Mutating a two-helix minibinder against a Clp R domain-containing protein

The target, a Clp R domain-containing protein (possibly just one domain of it) from Candidatus Andersenbacteria: MFSFWKKEKKTNKSESPKSSSSSTSLSWDQSAVKALAQAVSQAPVPSMMKQRVKQELSNAAEEAARKAGKTTVTAQHLMAGILSRLPENMRKKVEEAAKQGPKGLKKLQEELK

The starting binder, 74 residues long: NNSPSMKTIILALQVGALVPAKKDTERELEEMRKSGKYTKEEEEEKIEMIKKYEKGIEIAFKRFIESLLEDALQ

Co-folded model of the target and the binder:
């Protein structure tokens, strides 16, 4: 006989419920909306990149808000999200300087001249 | 004062906008080099764009640090 086709199926356990998905849009403070819009508008990048940049910055800010346990994105979350996405050498310089307060920030400012 | 001003936040965002732009251009350059289908002029254009982004990031970062210091001194 011909079991030409023997259906041997391995079923992958897929997490089917895309539904639960990441409907994870958070609310945004007006100040955060305005700051993001202004920064993207002023960014010296090609206009075709502005939407992509806006999305990346939004994602970073929402990640920061979620890590803080918040459901609303504030302007401070924008800043925290950006800092987390800087190149490591820049991020470390800012973090170290901020720990030392104004003295550390002044020293960093002088190093950047 | 521990709270950054709006000016400082916008400057941080401008640094953050330039970083992915530079990364995209670097990726395009690498893909171009791997493909083998490019002119020297096309390669030099990408390199020059990356240098422009690097300079912009440097300037924006300096302004961000200056503004952050101003915030801390208030």
């Amino acid at each position: 006989m011909f079991s030409f086709w023997k259906k041997e199926k391995k079923t992958n356990k897929s997490e089917s419920p895309k539904s639960s998905s990441s409907s994870t849009s958070l609310s945004w403070d007006q100040s955060a909306v305005k700051a993001l819009a202004q920064a993207v508008s002023q960014a010296p990048v090609p206009s075709m990149m502005k939407q992509r940049v806006k999305q990346e910055l939004s994602n970073a800010a929402e990640e920061a808000a979620r890590k803080a346990g918040k459901t609303t994105v504030t302007a401070q979350h924008l800043m925290a999200g950006i800092l987390s996405r800087l190149p490591e050498n820049m991020r470390k310089k800012v973090e170290e300087a901020a720990k030392q307060g104004p003295k550390g920030l002044k020293k960093l400012q002088e190093e950047l001249k | 004062n521990n709270s950054p001003s709006m000016k400082t936040i916008i400057l941080a965002l401008q640094v953050g906008a330039l970083v992915p732009a530079k990364k995209d251009t670097e990726r395009e350059l690498e893909e171009m080099r791997k493909s083998g289908k490019y002119t020297k002029e096309e390669e030099e254009e990408k390199i020059e764009m990356i240098k422009k982004y690097e300079k912009g990031i440097e300037i924006a970062f300096k302004r961000f640090i200056e503004s952050l210091l101003e915030d801390a001194l208030q």

The site was mostly helical and hydrophobic. The binder's first helix lay along target Ala35, Ala39, Met79 and Ile82 and passed the loop at target Pro44, while its second helix covered target Met90, Val94 and the stretch from Pro102 to Leu112. All structures and effects on binding here were computed, and none was measured. Each candidate was made from, and compared with, the best binder so far, called the parent. Mutations always refer to the binder.

The first candidate combined Pro4 to Leu, Phe61 to Ser and Leu73 to Tyr, and was far inferior by the score. In the parent, these positions had touched target Met79, the Met90/Val94/Leu112 patch and Pro102, respectively. The candidate could not be placed reliably on the target, and no single mutation could be blamed.

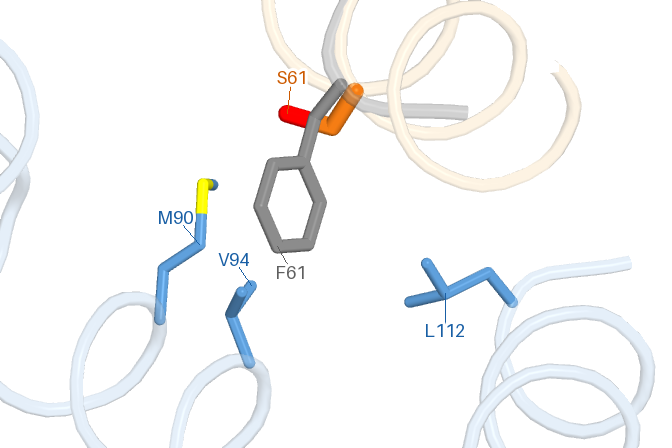
Phe61 to Ser beside target Met90, Val94 and Leu112, with the old side chain gray, the new one orange and target residues blue. In every panel, a dashed line is a polar contact in that particular model; some don't hold up in repeat predictions, and the text doesn't count them.

With Ile9 to Pro and Ala17 to Arg, predicted affinity was much lower. Ile9 had rested on target Ala75 and Met79, and Ala17 had grazed target Val53 and Leu57. No dependable pose emerged. Proline may have disrupted the helix, or arginine may have been too large and charged for its hydrophobic surroundings.

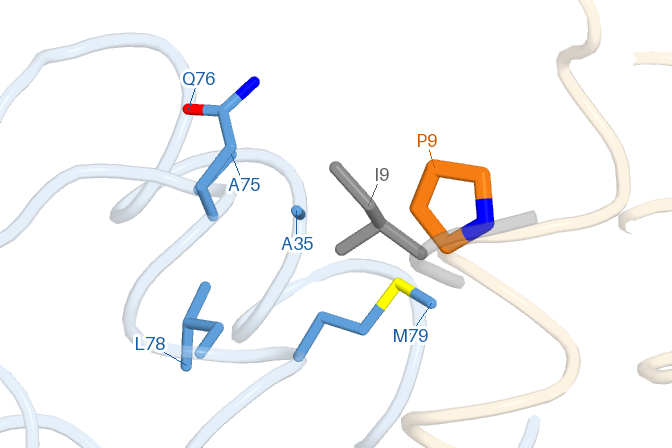
Ile9 to Pro near target Ala75 and Met79, with the variant overlaid on the earlier pose.

Leu68 to Trp plus Leu73 to Phe performed about like the parent in silico. The tryptophan kept leucine's contact with target Leu105 and reached target Met79 and Val94, but binder Phe64 lost Val94, and Phe73 only brushed target Pro102. The added bulk seemed mainly to redistribute the packing.

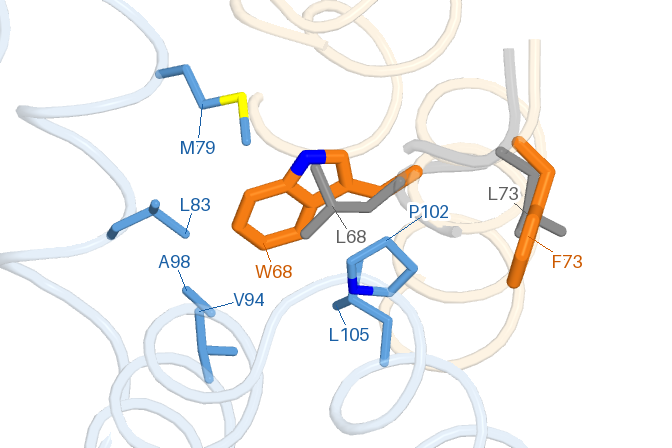
Leu68 to Trp and Leu73 to Phe near target Met79, Val94, Pro102 and Leu105.

Ile9 to Phe, Leu18 to His and Leu69 to Phe were together predicted to diminish binding sharply. Phe9 added contacts with target Ala35 and Leu78, and Phe69 kept leucine's partners. However, position 18 left target Pro44, and binder Gln14 lost its hydrogen bond to target Gln42. The larger ring at position 9 may have unsettled the first helix.

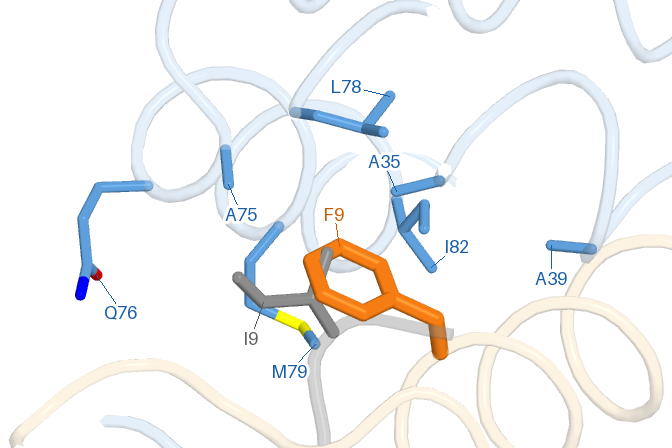
Ile9 to Phe among target Ala35, Ala75, Leu78 and Met79.

Ala17 to Gly with Leu18 to His underperformed in silico. This time histidine stayed on target Pro44, while position 17 still only skimmed the target and binder Val19 came off target Pro87. Glycine tends to destabilize helices, which could have contributed.

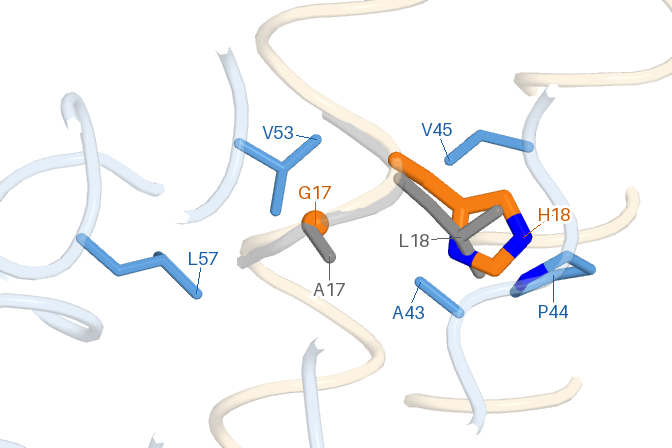
Ala17 to Gly and Leu18 to His near target Pro44, Val45, Val53 and Leu57.

Pairing Ile10 to Ser with Leu18 to His left predicted affinity essentially unchanged. Serine gave up isoleucine's packing on target Ala35, Gln38 and Ala39, while histidine held target Pro44 and new contacts appeared elsewhere, including binder Tyr53 on target Val45. Since His18 was tolerated here, the glycine became the likelier cause of the previous decline.

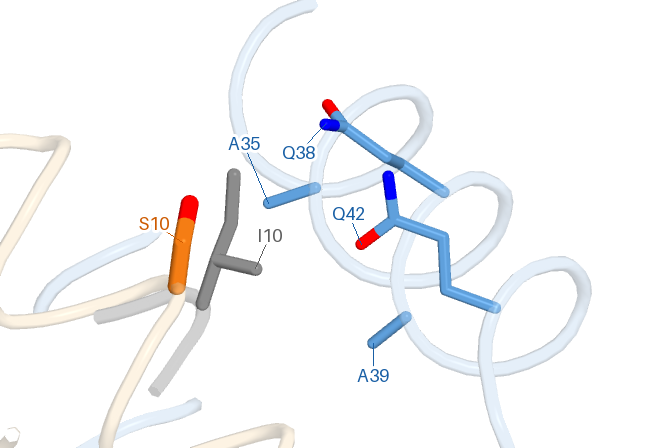
Ile10 to Ser facing target Ala35, Gln38, Ala39 and Gln42.

The candidate carrying Phe61 to Pro and Phe64 to His was greatly inferior by the score. The two rings had covered target Met79, Leu83, Met90, Val94 and Leu112, and without them the model found no convincing pose. A mid-helix proline and a polar ring on a hydrophobic patch were both plausible causes.

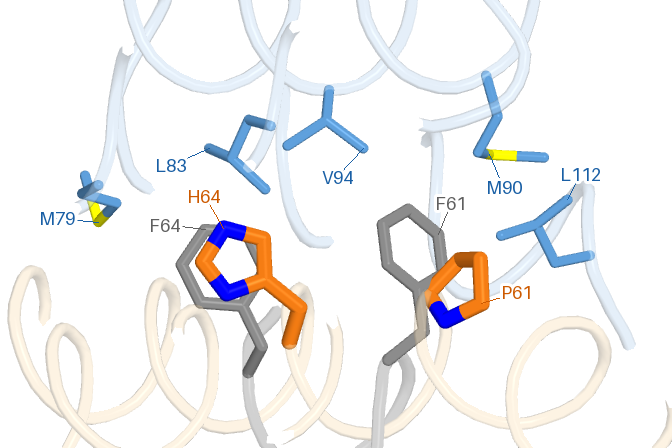
Phe61 to Pro and Phe64 to His near target Met79, Leu83, Met90, Val94 and Leu112.

Predicted affinity was far lower for Leu18 to Glu with Phe64 to His. Again the placement was uncertain. The recurrence of His64 suggested that the target's Met79/Leu83/Val94 patch needed a nonpolar partner, though a charge beside target Pro44 might also have hurt.

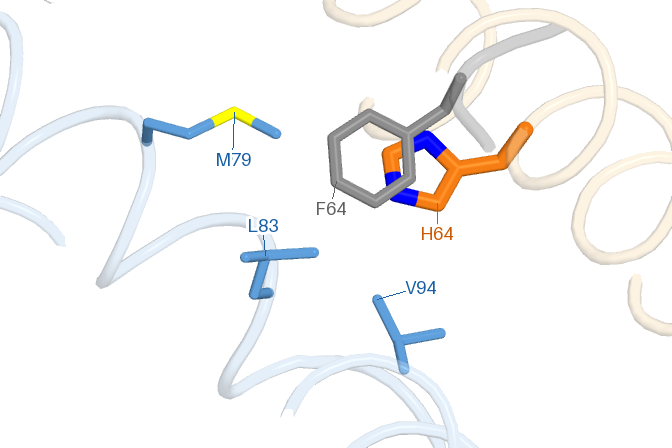
Phe64 to His beside target Met79, Leu83 and Val94.

Ala12 to Ser and Phe61 to Asn were predicted to boost binding, and this candidate became the parent. Position 12 left target Met79, and Asn61 only grazed target Met90 and Leu112, where phenylalanine had packed. The binder shifted, and its Gln14 now hydrogen bonded to the backbone of target Ala39 and lay against Ala39 and Ala43. The benefit probably came from this reseating, though neither mutation was tested alone. Losing the Phe61 ring was thus unlikely, in itself, to explain the earlier setbacks.

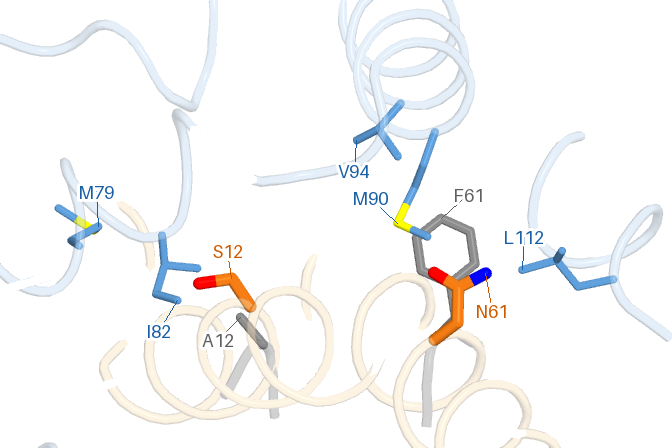
Ala12 to Ser and Phe61 to Asn near target Met79, Ile82, Met90, Val94 and Leu112.

Against the new parent, Asp24 to Glu, Tyr53 to Phe and Glu66 to Val underperformed badly in silico. Position 24 loosened its contact with target Arg52. Phe53 lost tyrosine's hydrogen bond to the backbone of target Met49 but gained packing on Arg52, and position 66 remained marginal. These modest changes did not explain so large a drop.

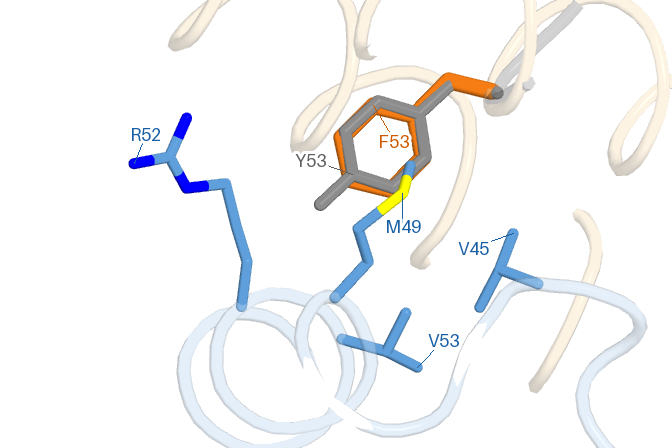
Tyr53 to Phe near target Val45, Met49, Arg52 and Val53.

Ile65 to Ser with Leu69 to Trp was predicted to diminish binding severely. Ile65 had nestled among target Val94, Leu108, Gln109 and Leu112, whereas serine made no lasting contact. Trp69 traded target Pro102, Leu105 and Lys106 for Gln109. Much of the second helix's hydrophobic grip was gone, a likely reason for the result.

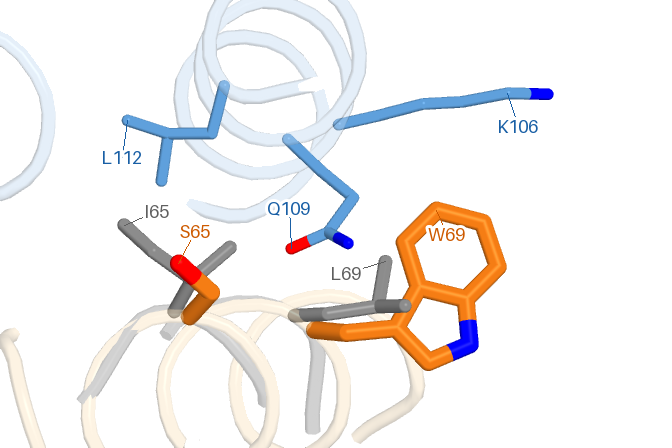
Ile65 to Ser and Leu69 to Trp near target Lys106, Gln109 and Leu112, with the old binder overlaid on the new pose.

Val15 to Tyr, Glu45 to Asn and Ile65 to His gave a much lower predicted affinity. The pose moved, and His65 hydrogen bonded to target Lys93 instead of filling isoleucine's site. Tyr15 exchanged target Leu86 for Pro87, and position 45 stayed off the interface. As with serine, a polar residue at 65 seemed a poor substitute.

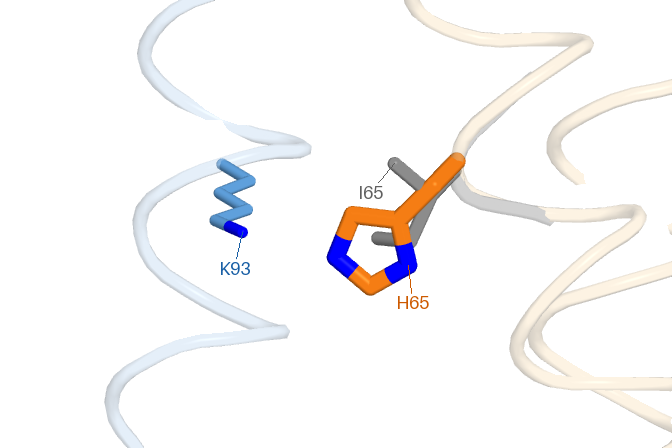
Ile65 to His beside target Lys93, with the old binder overlaid on the new pose.

A candidate with Ile10 to Val, Ala60 to Phe and Glu66 to Lys was markedly inferior by the score. Ala60 had sat against target Pro44, but phenylalanine made no stable contact, perhaps for lack of room. The binder slid, moving position 10 toward target Ala43 and breaking binder Gln14's hydrogen bond to the backbone of target Ala39. Lys66 hardly reached the target.

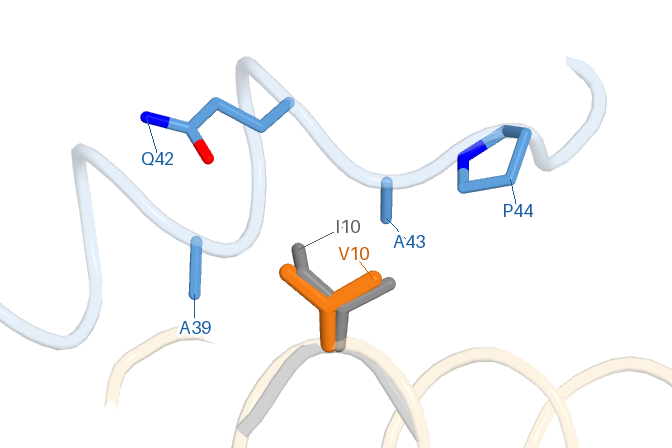
Ile10 to Val near target Ala39, Gln42, Ala43 and Pro44, with the old binder overlaid on the new pose.

Asn1 to Leu and Ile10 to Ala underperformed by a wide margin in silico. The binder adopted a different pose, with its formerly free first residue on target Leu83 and Ala98, and Ala10 on target Ala43. Because serine had been tolerated at position 10 in the earlier parent, a sticky terminus may have mattered as much as the smaller side chain.

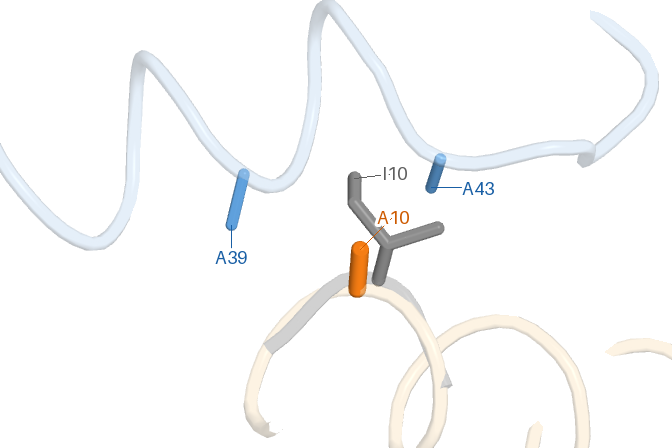
Ile10 to Ala near target Ala39 and Ala43, with the old binder overlaid on the new pose.

Pro20 to Ala, Asp24 to Asn and Tyr53 to Phe proved superior by the score, and all were carried forward. Asp24 had sat near the like-charged target Glu56, and neutral Asn24 hydrogen bonded to it instead. Ala20, a better helix former than proline, kept contact with Glu56 and added target Arg85. Phe53 again swapped its hydrogen bond for packing on target Arg52. It had also appeared in a much poorer candidate, so relief of charge repulsion was a more persuasive explanation, though not an isolated one.

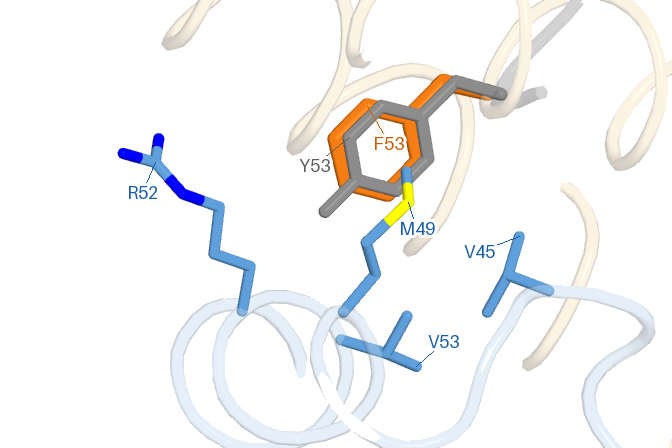
Tyr53 to Phe among target Val45, Met49, Arg52 and Val53.

Predicted affinity was lower after Val19 to Ile, Ala20 to Asp and Phe53 to Tyr. Ile19 added target Met90, and Tyr53 regained its hydrogen bond while giving up target Arg52. Asp20 formed a salt bridge with target Arg85 but put a negative charge back beside target Glu56, which may have outweighed the gains.

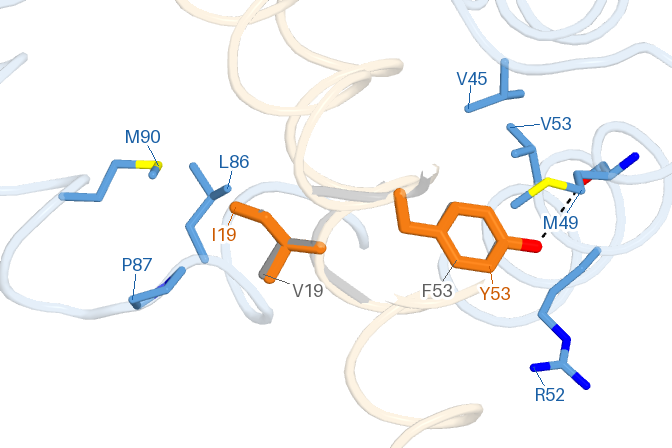
Val19 to Ile and Phe53 to Tyr near target Val45, Met49, Arg52, Pro87 and Met90.

Ile10 to Leu with Gln14 to Thr was level with the parent by the score and was not kept. Leucine still covered target Ala35 and Gln38. Threonine preserved the hydrogen bond to the backbone of target Ala39 and added one to target Gln42, apparently doing glutamine's job with a shorter side chain.

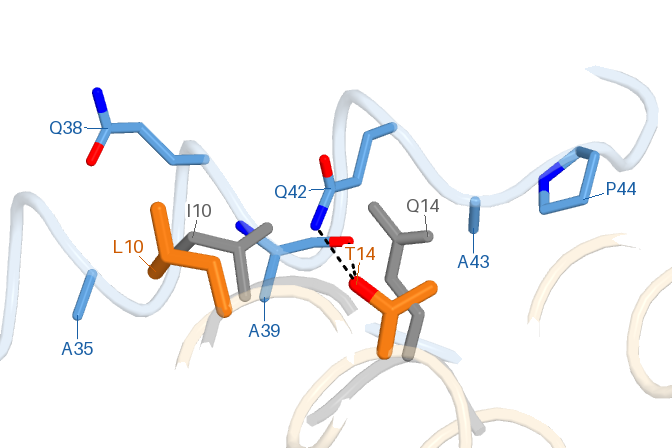
Ile10 to Leu and Gln14 to Thr along target Ala35, Gln38, Ala39, Gln42 and Ala43.

Leu18 to Met and Val19 to Phe made little difference to predicted binding, so the parent stayed. Methionine lay on target Pro44 and Val45 as leucine had, and phenylalanine took over valine's contact with target Pro87. Both spots seemed to accept other hydrophobic shapes.

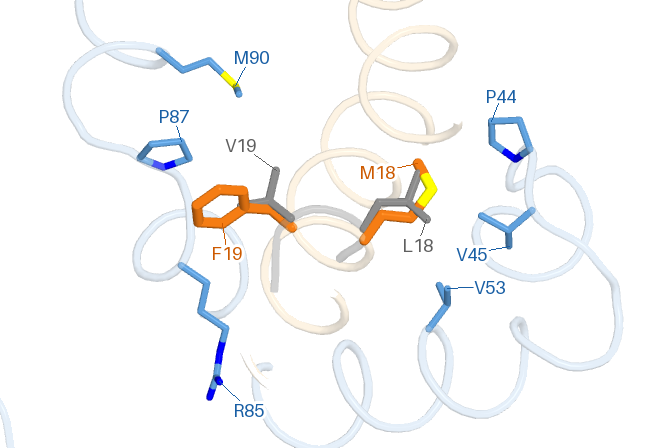
Leu18 to Met and Val19 to Phe near target Pro44, Val45 and Pro87.

The best design carried Ala12 to Ser, Pro20 to Ala, Asp24 to Asn, Tyr53 to Phe and Phe61 to Asn. It had a confidently modelled interface and a far higher predicted affinity than the starting binder.

Its sequence: NNSPSMKTIILSLQVGALVAAKKNTERELEEMRKSGKYTKEEEEEKIEMIKKFEKGIEIANKRFIESLLEDALQ

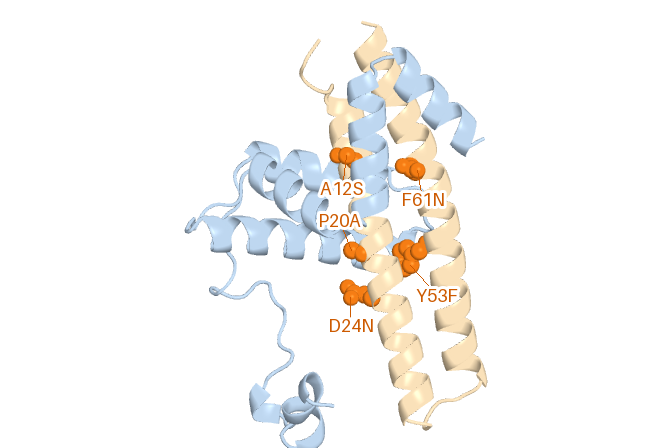
The final complex, with the target pale blue, the binder pale orange and the side chains that differ from the start as orange spheres.

Overall, the predictions favored hydrophobic contacts from both helices. Binder Ile9 and Leu13 covered the region around target Met79, although Leu13 was never varied. Binder Phe64, Ile65 and Leu69 covered target Val94 and the Pro102 to Leu112 stretch. Binder positions 10, 18, 19 and 68 were more forgiving, and position 61 did not need an aromatic ring.

Among polar contacts, the predictions favored a hydrogen bond donor at binder position 14 for the backbone of target Ala39, and neutral residues at 20 and 24 beside target Glu56, even over a salt bridge to target Arg85. They argued against polar residues at binder positions 64 and 65, proline or glycine within the helices, and bulk at 17 or 60. Since every candidate combined mutations, these preferences remained inferences.